# Side-chain changes in a minibinder against an Aedini glycolipid transfer protein domain

The target is a glycolipid transfer protein domain-containing protein from Aedini mosquitoes: MPEEKFDLQKVQSHFEQCPVGDDDIFIDPYLEAFRELNKFLSVMGTVFGFICNEIKEKVRILESLRQDQNHGTHFETVRKMMDYETSNGLVNKKGYISGCRTMQRLHRGLNFIYEFLKRLSELETADAKTSGICQAAYNDTLAEFHPWIIRKGALMAMYSLTTRDELLGKMCDDANATLKLLPEMLHTGRGVYDRTHTLYTNYGLHGLP

The starting design is a 72-residue minibinder: KELTKEEVLDEAEAQAKDSAKQFKKDNPNASPELKKSFIEAAIFLFKYDYPDYADDKTLVGKFEKFLKKLLQ

The predicted pose of the binder on its target:
């Protein structure tokens, strides 16, 4: 399998393709953006091992639903998915892993990634420690949804994170190029997050198990 | 307060059972990769919480075996 370096421009491009109509989201580019973001998480070492594998698994489940020959068209957009699964009693159906439940986990993951990268970009010096802002971002976003062992393990593993510029240099050829590209990617990604969040609010789907 | 090896293992296994219940609810049919990530996190935390036993390969091995069985 060919290995590609993490590419912020690819993430930006995929997020730009997500909006459809006034308030909906295409699932295919959403998943591609996550595949690219997960390359970044994976190069940060085992610190994000569970988070990275959790994202990978949820992307795989949604892709499988999308590629189903009989039902895949229902998973073209988030609204279509929500309409299909709510109208057919599928959201909480025993033995079925719903797209609504699955994407909710990706939505939470995007919130963490957004907050971490935003705070990383706001650190003022090249050698600034990153563990504190990563732990804060995690506690603000994902921690409440993880079992205690995962939550505490992740927080302790984050102490091994490197400096701002060492992390930023893993995203592009150098840290300064990354800092110039991040604001627009984060802005576009936030827009995707907000649209998705509003759909979950409107369908009453935030409280899924 | 110092705990015996048996007490340490009992505490760790109780905490693991509770977290695994939530993990299984959140991840029905979890992939081997995701299960491995849970086990790695649990072992990491075990060594952090009980540093006097972090290099005790027999005790860590017993805990790892428990975790693998718990997630099957």
């Amino acid at each position: 399998m060919p290995e590609e370096k993490f590419d912020l421009q690819k993430v930006q491009s995929h997020f730009e393709q997500c909006p459809v109509g006034d308030d909906d989201i295409f699932i295919d580019p959403y998943l591609e953006a996550f595949r690219e973001l997960n390359k970044f998480l994976s190069v940060m070492g085992t610190v994000f091992g569970f988070i990275c594998n959790e994202i990978k698994e949820k992307v795989r489940i949604l892709e499988s639903l999308r590629q189903d020959q009989n039902h895949g068209t229902h998973f073209e957009t988030v609204r279509k998915m929500m309409d299909y699964e709510t109208s057919n009693g599928l959201v909480n159906k025993k033995g079925y892993i719903s797209g609504c439940r699955t994407m909710q986990r990706l939505h939470r993951g995007l919130n963490f990634i957004y907050e971490f990268l935003k705070r990383l970009s706001e650190l003022e010096t090249a050698d600034a420690k990153t563990s504190g802002i990563c732990q804060a971002a995690y506690n603000d976003t994902l921690a409440e949804f993880h079992p205690w062992i995962i939550r505490k393990g992740a927080l302790m593993a984050m102490y091994s994170l490197t400096t701002r510029d060492e992390l930023l240099g893993k995203m592009c050829d150098d840290a300064n190029a990354t800092l110039k590209l991040l604001p627009e990617m984060l802005h576009t990604g936030r827009g995707v997050y907000d649209r998705t969040h509003t759909l979950y609010t409107n369908y009453g789907l935030h409280g899924l198990p | 307060k110092e705990l015996t090896k048996e007490e340490v293992l009992d505490e760790a296994e109780a905490q693991a059972k509770d977290s695994a219940k939530q993990f299984k609810k959140d991840n029905p049919n979890a992939s081997p990769e995701l299960k491995k990530s849970f086990i790695e996190a649990a072992i990491f935390l075990f060594k952090y919480d009980y540093p006097d036993y972090a290099d005790d390969k027999t005790l860590v091995g017993k805990f790892e075996k428990f975790l693998k069985k718990l997630l099957q």

Binder helices 1 and 2 and their connecting loop cover a mostly helical site. It includes a largely nonpolar patch (target F50, P147, W148, I149, I150 and M156) and charged residues (target E54, E57, K58, R101, R105 and K152).

All structures and binding effects here are computed rather than measured. Each step mutates the binder and compares it with the reference, the best design so far.

## 1. P28W and S31F

In the binder's loop, P28 rests on target I97 and S31 hydrogen-bonds to target E57. With aromatic rings at both positions, the design ranks far lower and has no reliable binding pose. F31 cannot replace the serine hydroxyl, and losing proline may loosen the loop.

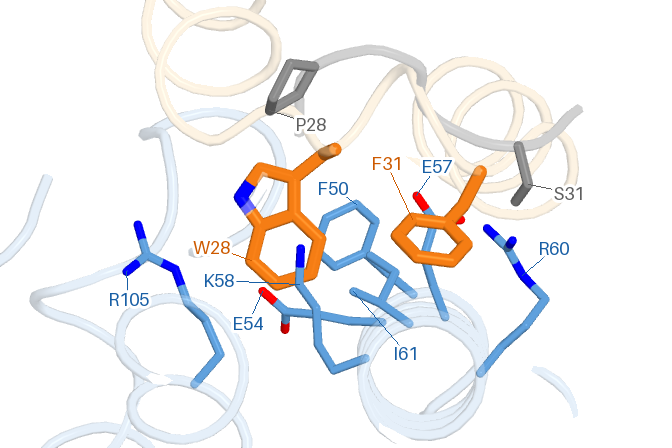
S31F and P28W, overlaid on the reference pose near target E57, K58 and R105, with old side chains gray, new ones orange and target residues blue. These views use one predicted model apiece and draw its polar contacts as dashes; the text follows the consensus of the predictions, so the two can differ.

## 2. Q22K and F38N

Q22 in helix 1 lies against target P147, and F38 in helix 2 against target I150. The variant is predicted to bind much worse, without a settled placement. Asparagine probably covers I150 poorly, although the lysine may also contribute.

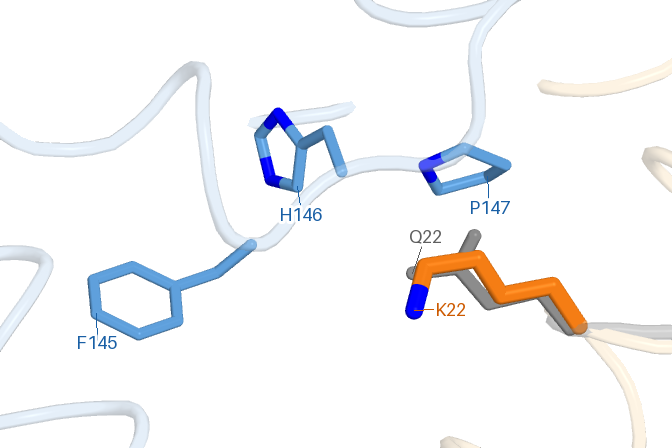
Q22K, overlaid on the reference pose beside target F145, H146 and P147.

## 3. Q22E and K25V

Both positions lie in helix 1, where Q22 touches target P147 and the K25 backbone hydrogen-bonds to target R101. The pair is expected to enhance affinity and becomes the reference.

E22 and V25 keep those contacts, V25 adds packing on target P209, and binder D26 gains a backbone hydrogen bond to target K58. Removing a positive charge near R101 plausibly helps.

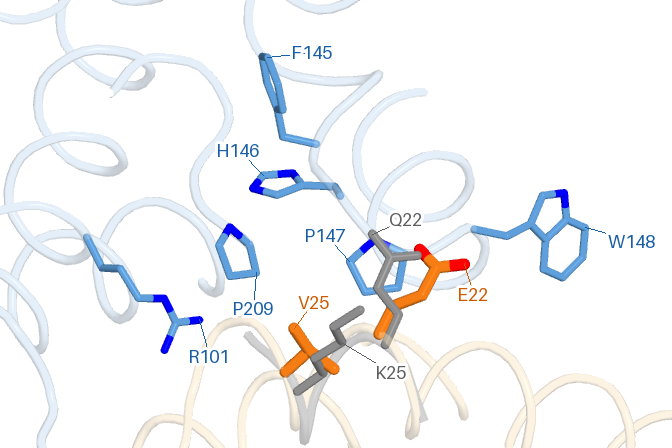
Q22E and K25V with target R101, P147 and P209.

## 4. Q15H and A41T

Q15 in helix 1 leans on target W148, while A41 in helix 2 only grazes target I149 and I150. This design ranks higher, and both mutations are carried forward.

H15 stays on W148, and binder S19 gains a hydrogen bond to that residue's backbone. T41 packs against target I149, I150 and G153, apparently filling space that alanine leaves empty.

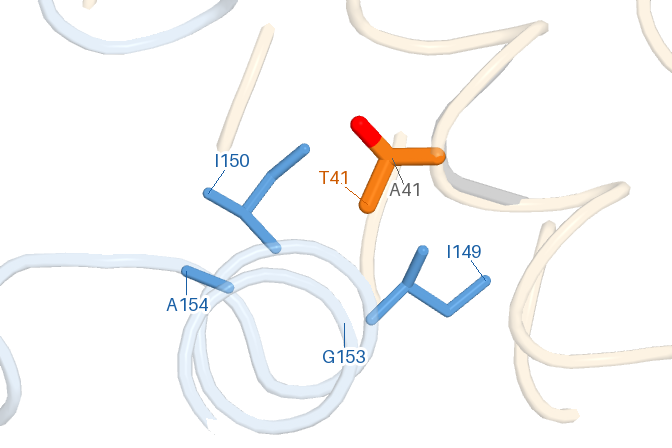
A41T among target I149, I150, G153 and A154.

## 5. S19L and L34R

S19 in helix 1 hydrogen-bonds to the backbone of target W148 and I149. L34 in helix 2 sits among target F50, N53, E54 and E57. The mutations are expected to reduce affinity sharply, and no dependable pose emerges. Leucine lacks the hydroxyl, and arginine may fit poorly despite the nearby glutamates.

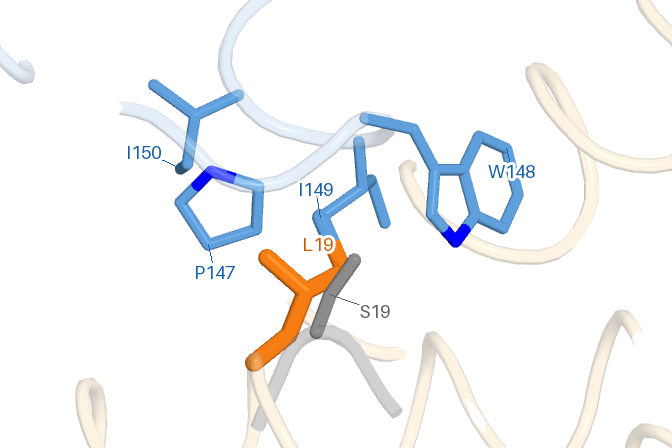
S19L beside target P147, W148, I149 and I150.

## 6. F23L and L34F

F23 in helix 1 and L34 in helix 2 both contact target F50. Swapping their side chains ranks far lower and leaves the binder's position uncertain. Composition is unchanged, so shape around F50 seems to matter beyond hydrophobicity.

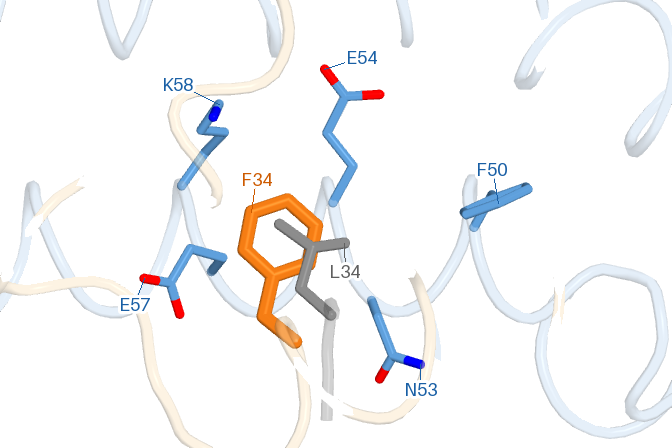
L34F with target F50, N53, E54 and E57.

## 7. S31T and T41G

Loop residue S31 bonds to target E57, and T41 covers target I149, I150 and G153. Much worse binding is predicted, with no convincing pose. Glycine removes packing and may weaken helix 2, while threonine's extra methyl group could crowd the loop.

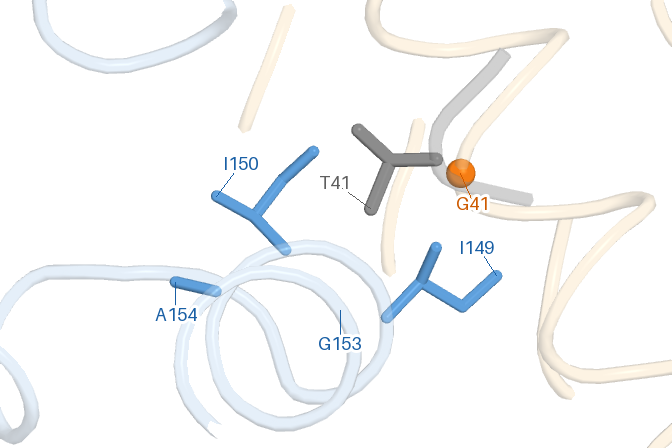
T41G facing target I149, I150 and G153.

## 8. P28T and F44K

P28 touches target I97, and F44 in helix 2 spreads over target G153, M156 and A157. The variant ranks far lower and cannot be placed reliably. A charge on this nonpolar surface is likely costly, though the lost proline may share the blame.

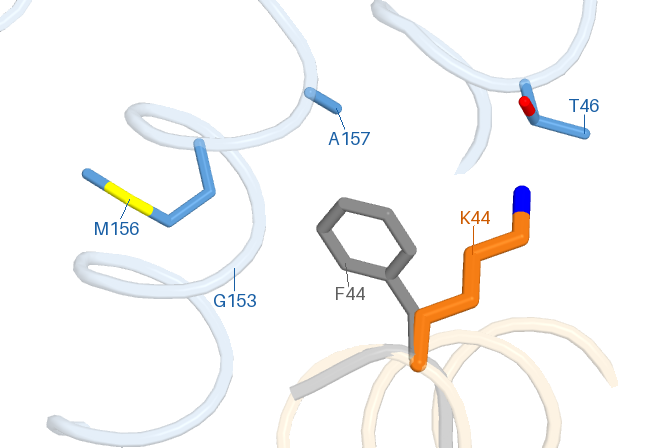
P28T is paired with F44K, shown overlaid on the reference pose near target G153, M156 and A157.

## 9. E22H and F44L

E22 lies on target P147, and F44 on target G153, M156 and A157. Together the mutations are expected to reduce affinity.

H22 keeps P147, reaches target H146 and hydrogen-bonds to the target F145 backbone. L44 holds M156 and A157 but loses G153. Reduced coverage or the lost negative charge may outweigh the new contacts.

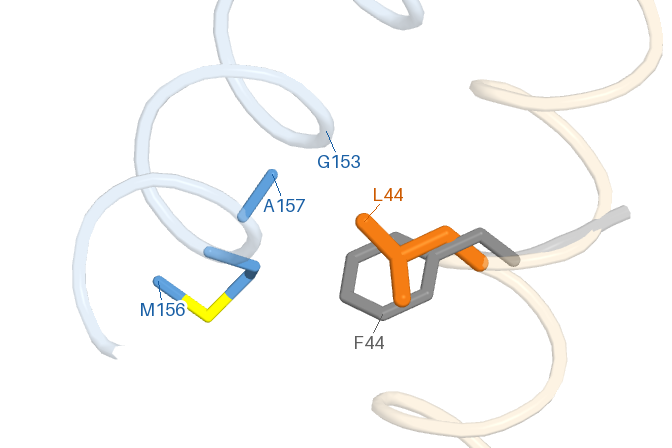
F44L against target G153, M156 and A157.

## 10. H15Q and E22Q

These mutations restore the starting glutamines where H15 meets target W148 and E22 meets target P147. The ranking is essentially unchanged, and the reference stays.

Both glutamines keep those contacts, although binder S19 and L45 lose their links to W148. This suggests that the earlier gains owe more to K25V and A41T.

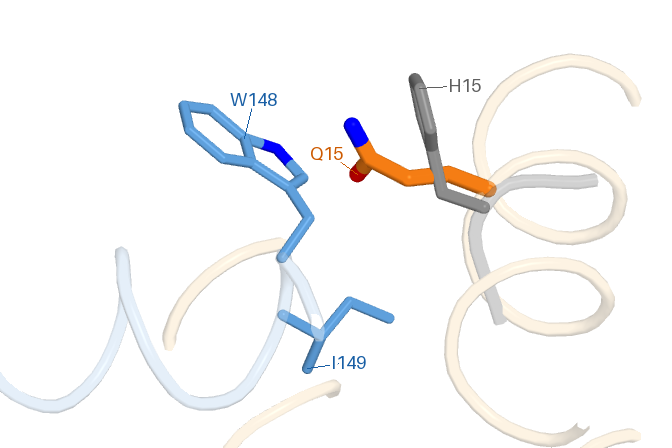
H15Q next to target W148 and I149.

## 11. S31Y and S37I

S31 bonds to target E57, while S37 in helix 2 touches target F50 and hydrogen-bonds to target N53. The design is predicted to bind far worse and has no clear pose. Both sites may be too tight for larger residues, and isoleucine offers N53 no side-chain hydrogen bond.

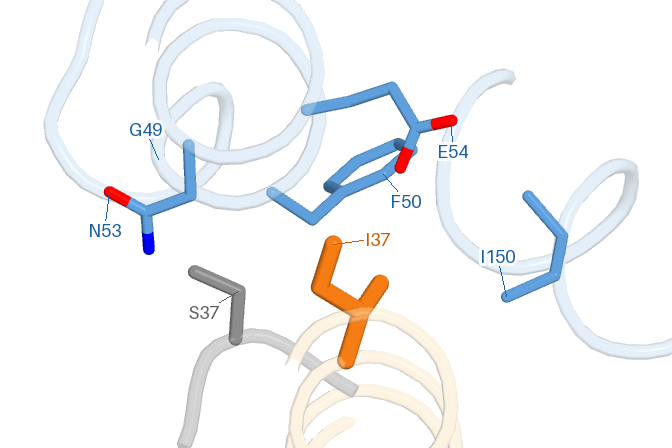
S37I near target G49, F50, N53 and E54.

## 12. Y48G and D49L

In helix 2, Y48 packs on target M156 and D49 forms a salt bridge with target K152. The variant is predicted to bind better and becomes the reference.

The salt bridge disappears and G48 hardly reaches M156, but L49 packs on target W148. Binder L45 extends onto target G153 and M156, and H15 onto target I149, while F44 leaves G153. Nonpolar packing here appears to be worth more than the ion pair.

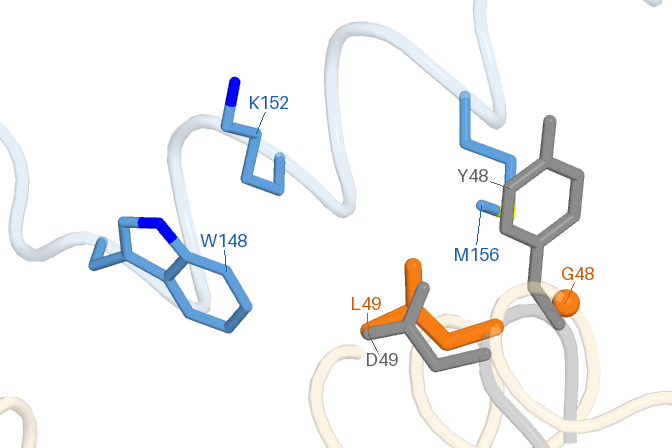
D49L and Y48G with target W148, K152 and M156.

## 13. D26Y and T41I

D26 in helix 1 forms a salt bridge with target R105 but lies near the like charge of target E54. T41 contacts target I150 and G153. Predicted affinity stays about level, so neither mutation is kept.

Y26 retains the backbone bond to target K58 and packs on target R105, P147 and P209, while I41 adds target A154. Extra packing and relief of repulsion may offset the lost salt bridge.

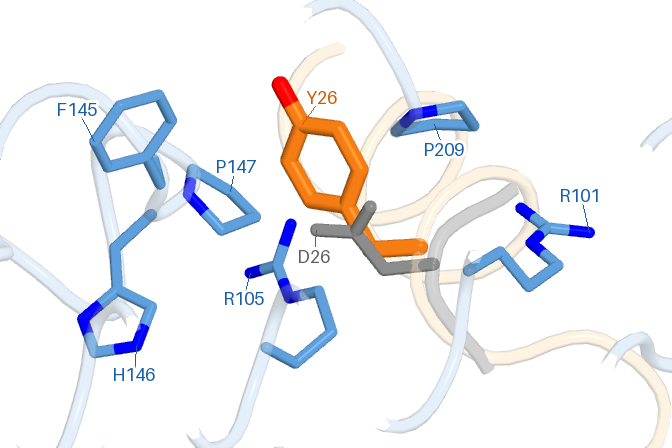
D26Y among target R101, R105, P147 and P209.

## 14. S19R and N27G

S19 bonds to the target backbone at W148 and I149, and loop residue N27 bonds to target K58. A large drop in affinity is expected, and the pose is unresolved. Arginine is probably too bulky for the serine's place, and glycine removes the amide side chain.

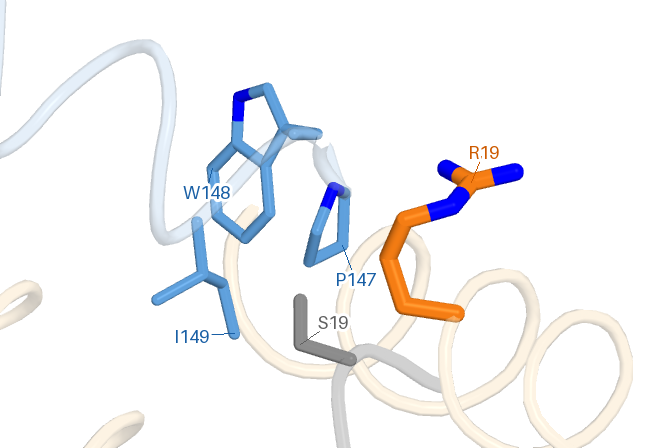
S19R beside target P147, W148 and I149.

## 15. P28A and F38W

P28 contacts target I97, and F38 contacts target I150. This pair ranks far lower.

A28 makes no steady target contact, and binder H15 loses target I149. W38 keeps I150 and adds target F50, but the larger ring may strain the fit, or alanine may leave the loop too flexible.

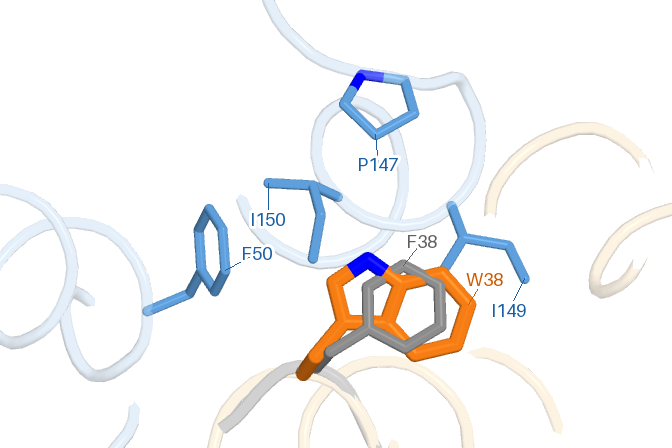
F38W with target F50, I149 and I150.

## 16. F38Y and L45E

F38 rests on target I150, while L45 in helix 2 spans target W148, I149, K152, G153 and M156. The variant is predicted to bind much worse.

Y38 adds target F50 and I149, but E45 retains only I149 and K152, and neighboring contacts rearrange. A carboxylate on this largely nonpolar patch is a likely cause, though tyrosine's effect is not isolated.

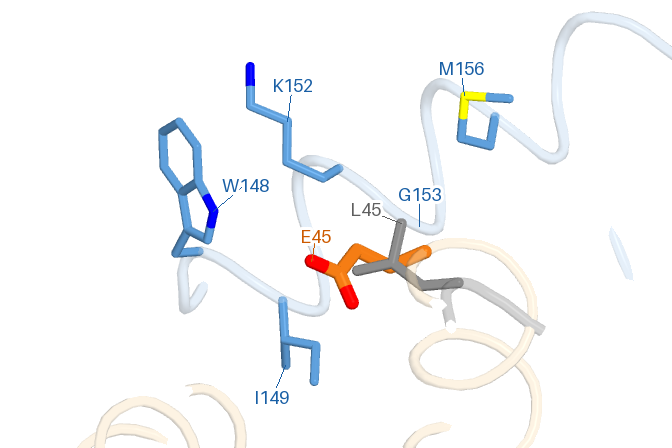
L45E among target W148, I149, K152 and M156.

## 17. S19A and E22D

In helix 1, S19 bonds to the backbone of target W148 and I149, and E22 touches target P147. These small changes are expected to reduce affinity greatly.

A19 still packs on I149 but loses the hydrogen bonds, while D22 keeps P147. Binder H15 also loses I149, and L49 loses W148. The hydroxyl probably anchors this region, although aspartate may also destabilize the helix.

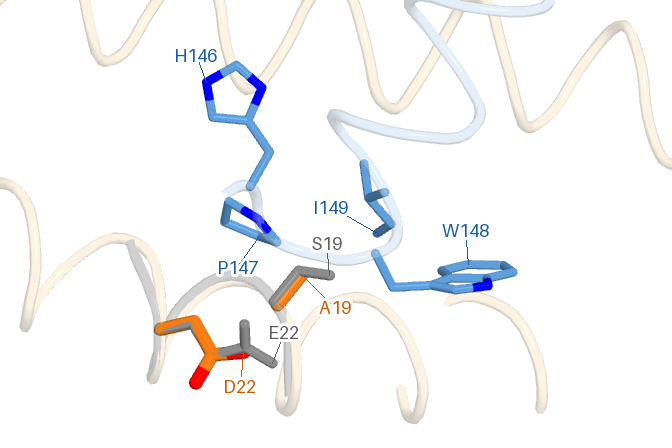
S19A and E22D with target P147, W148 and I149.

## 18. N29Y and F63Y

Loop residue N29 only brushes target E57 and I97, and F63 in helix 3 has no stable target contact. The design ranks about the same, and the reference is retained.

Y29 packs on I97 and Y63 grazes target I149, while binder H15 loses I149. Both positions appear peripheral.

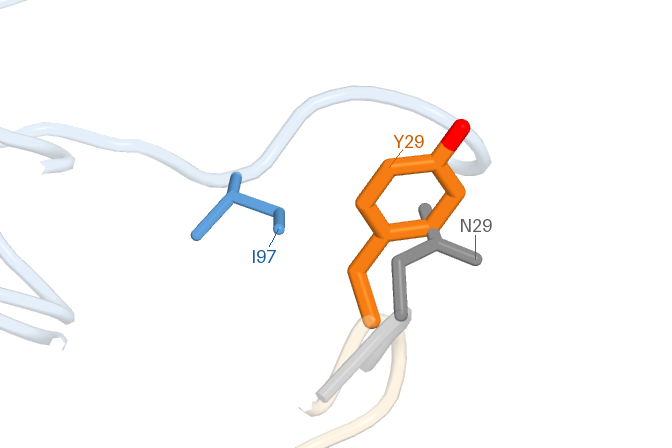
N29Y next to target I97.

## What the predictions favor

The best design is the one from step 12, carrying Q15H, Q22E, K25V, A41T, Y48G and D49L. It ranks far higher than the start, and its interface is predicted with confidence.

Its sequence is: KELTKEEVLDEAEAHAKDSAKEFKVDNPNASPELKKSFIETAIFLFKGLYPDYADDKTLVGKFEKFLKKLLQ

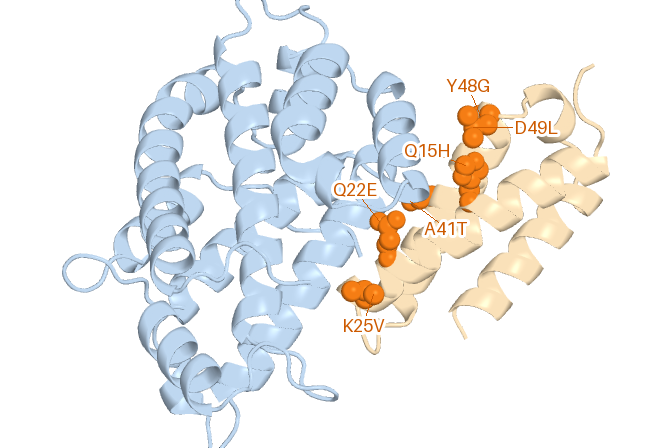
The final complex, with the target pale blue, the binder pale orange and side chains that differ from the start as orange spheres.

The predictions favor closely fitted nonpolar packing: binder F23 and L34 on target F50, F38 on target I150, and F44, L45 and L49 over the surface from target W148 to A157. Threonine or isoleucine suits binder position 41, and valine suits position 25 near target R101 and P209.

Small polar side chains appear to position the binder, with S19 on the target W148 and I149 backbone, S31 on target E57 and S37 on target N53. In the loop, binder P28 and N27 are best kept against target I97 and K58. Because mutations come in pairs, these individual assignments remain inferences.

Binder positions 15, 26, 29 and 63 and the Q/E choice at 22 look tolerant, and neither starting salt bridge appears essential. The predictions argue against replacing the interface serines or the loop proline, enlarging F38, rearranging the side chains around target F50, or putting charges at binder positions 34, 44 and 45.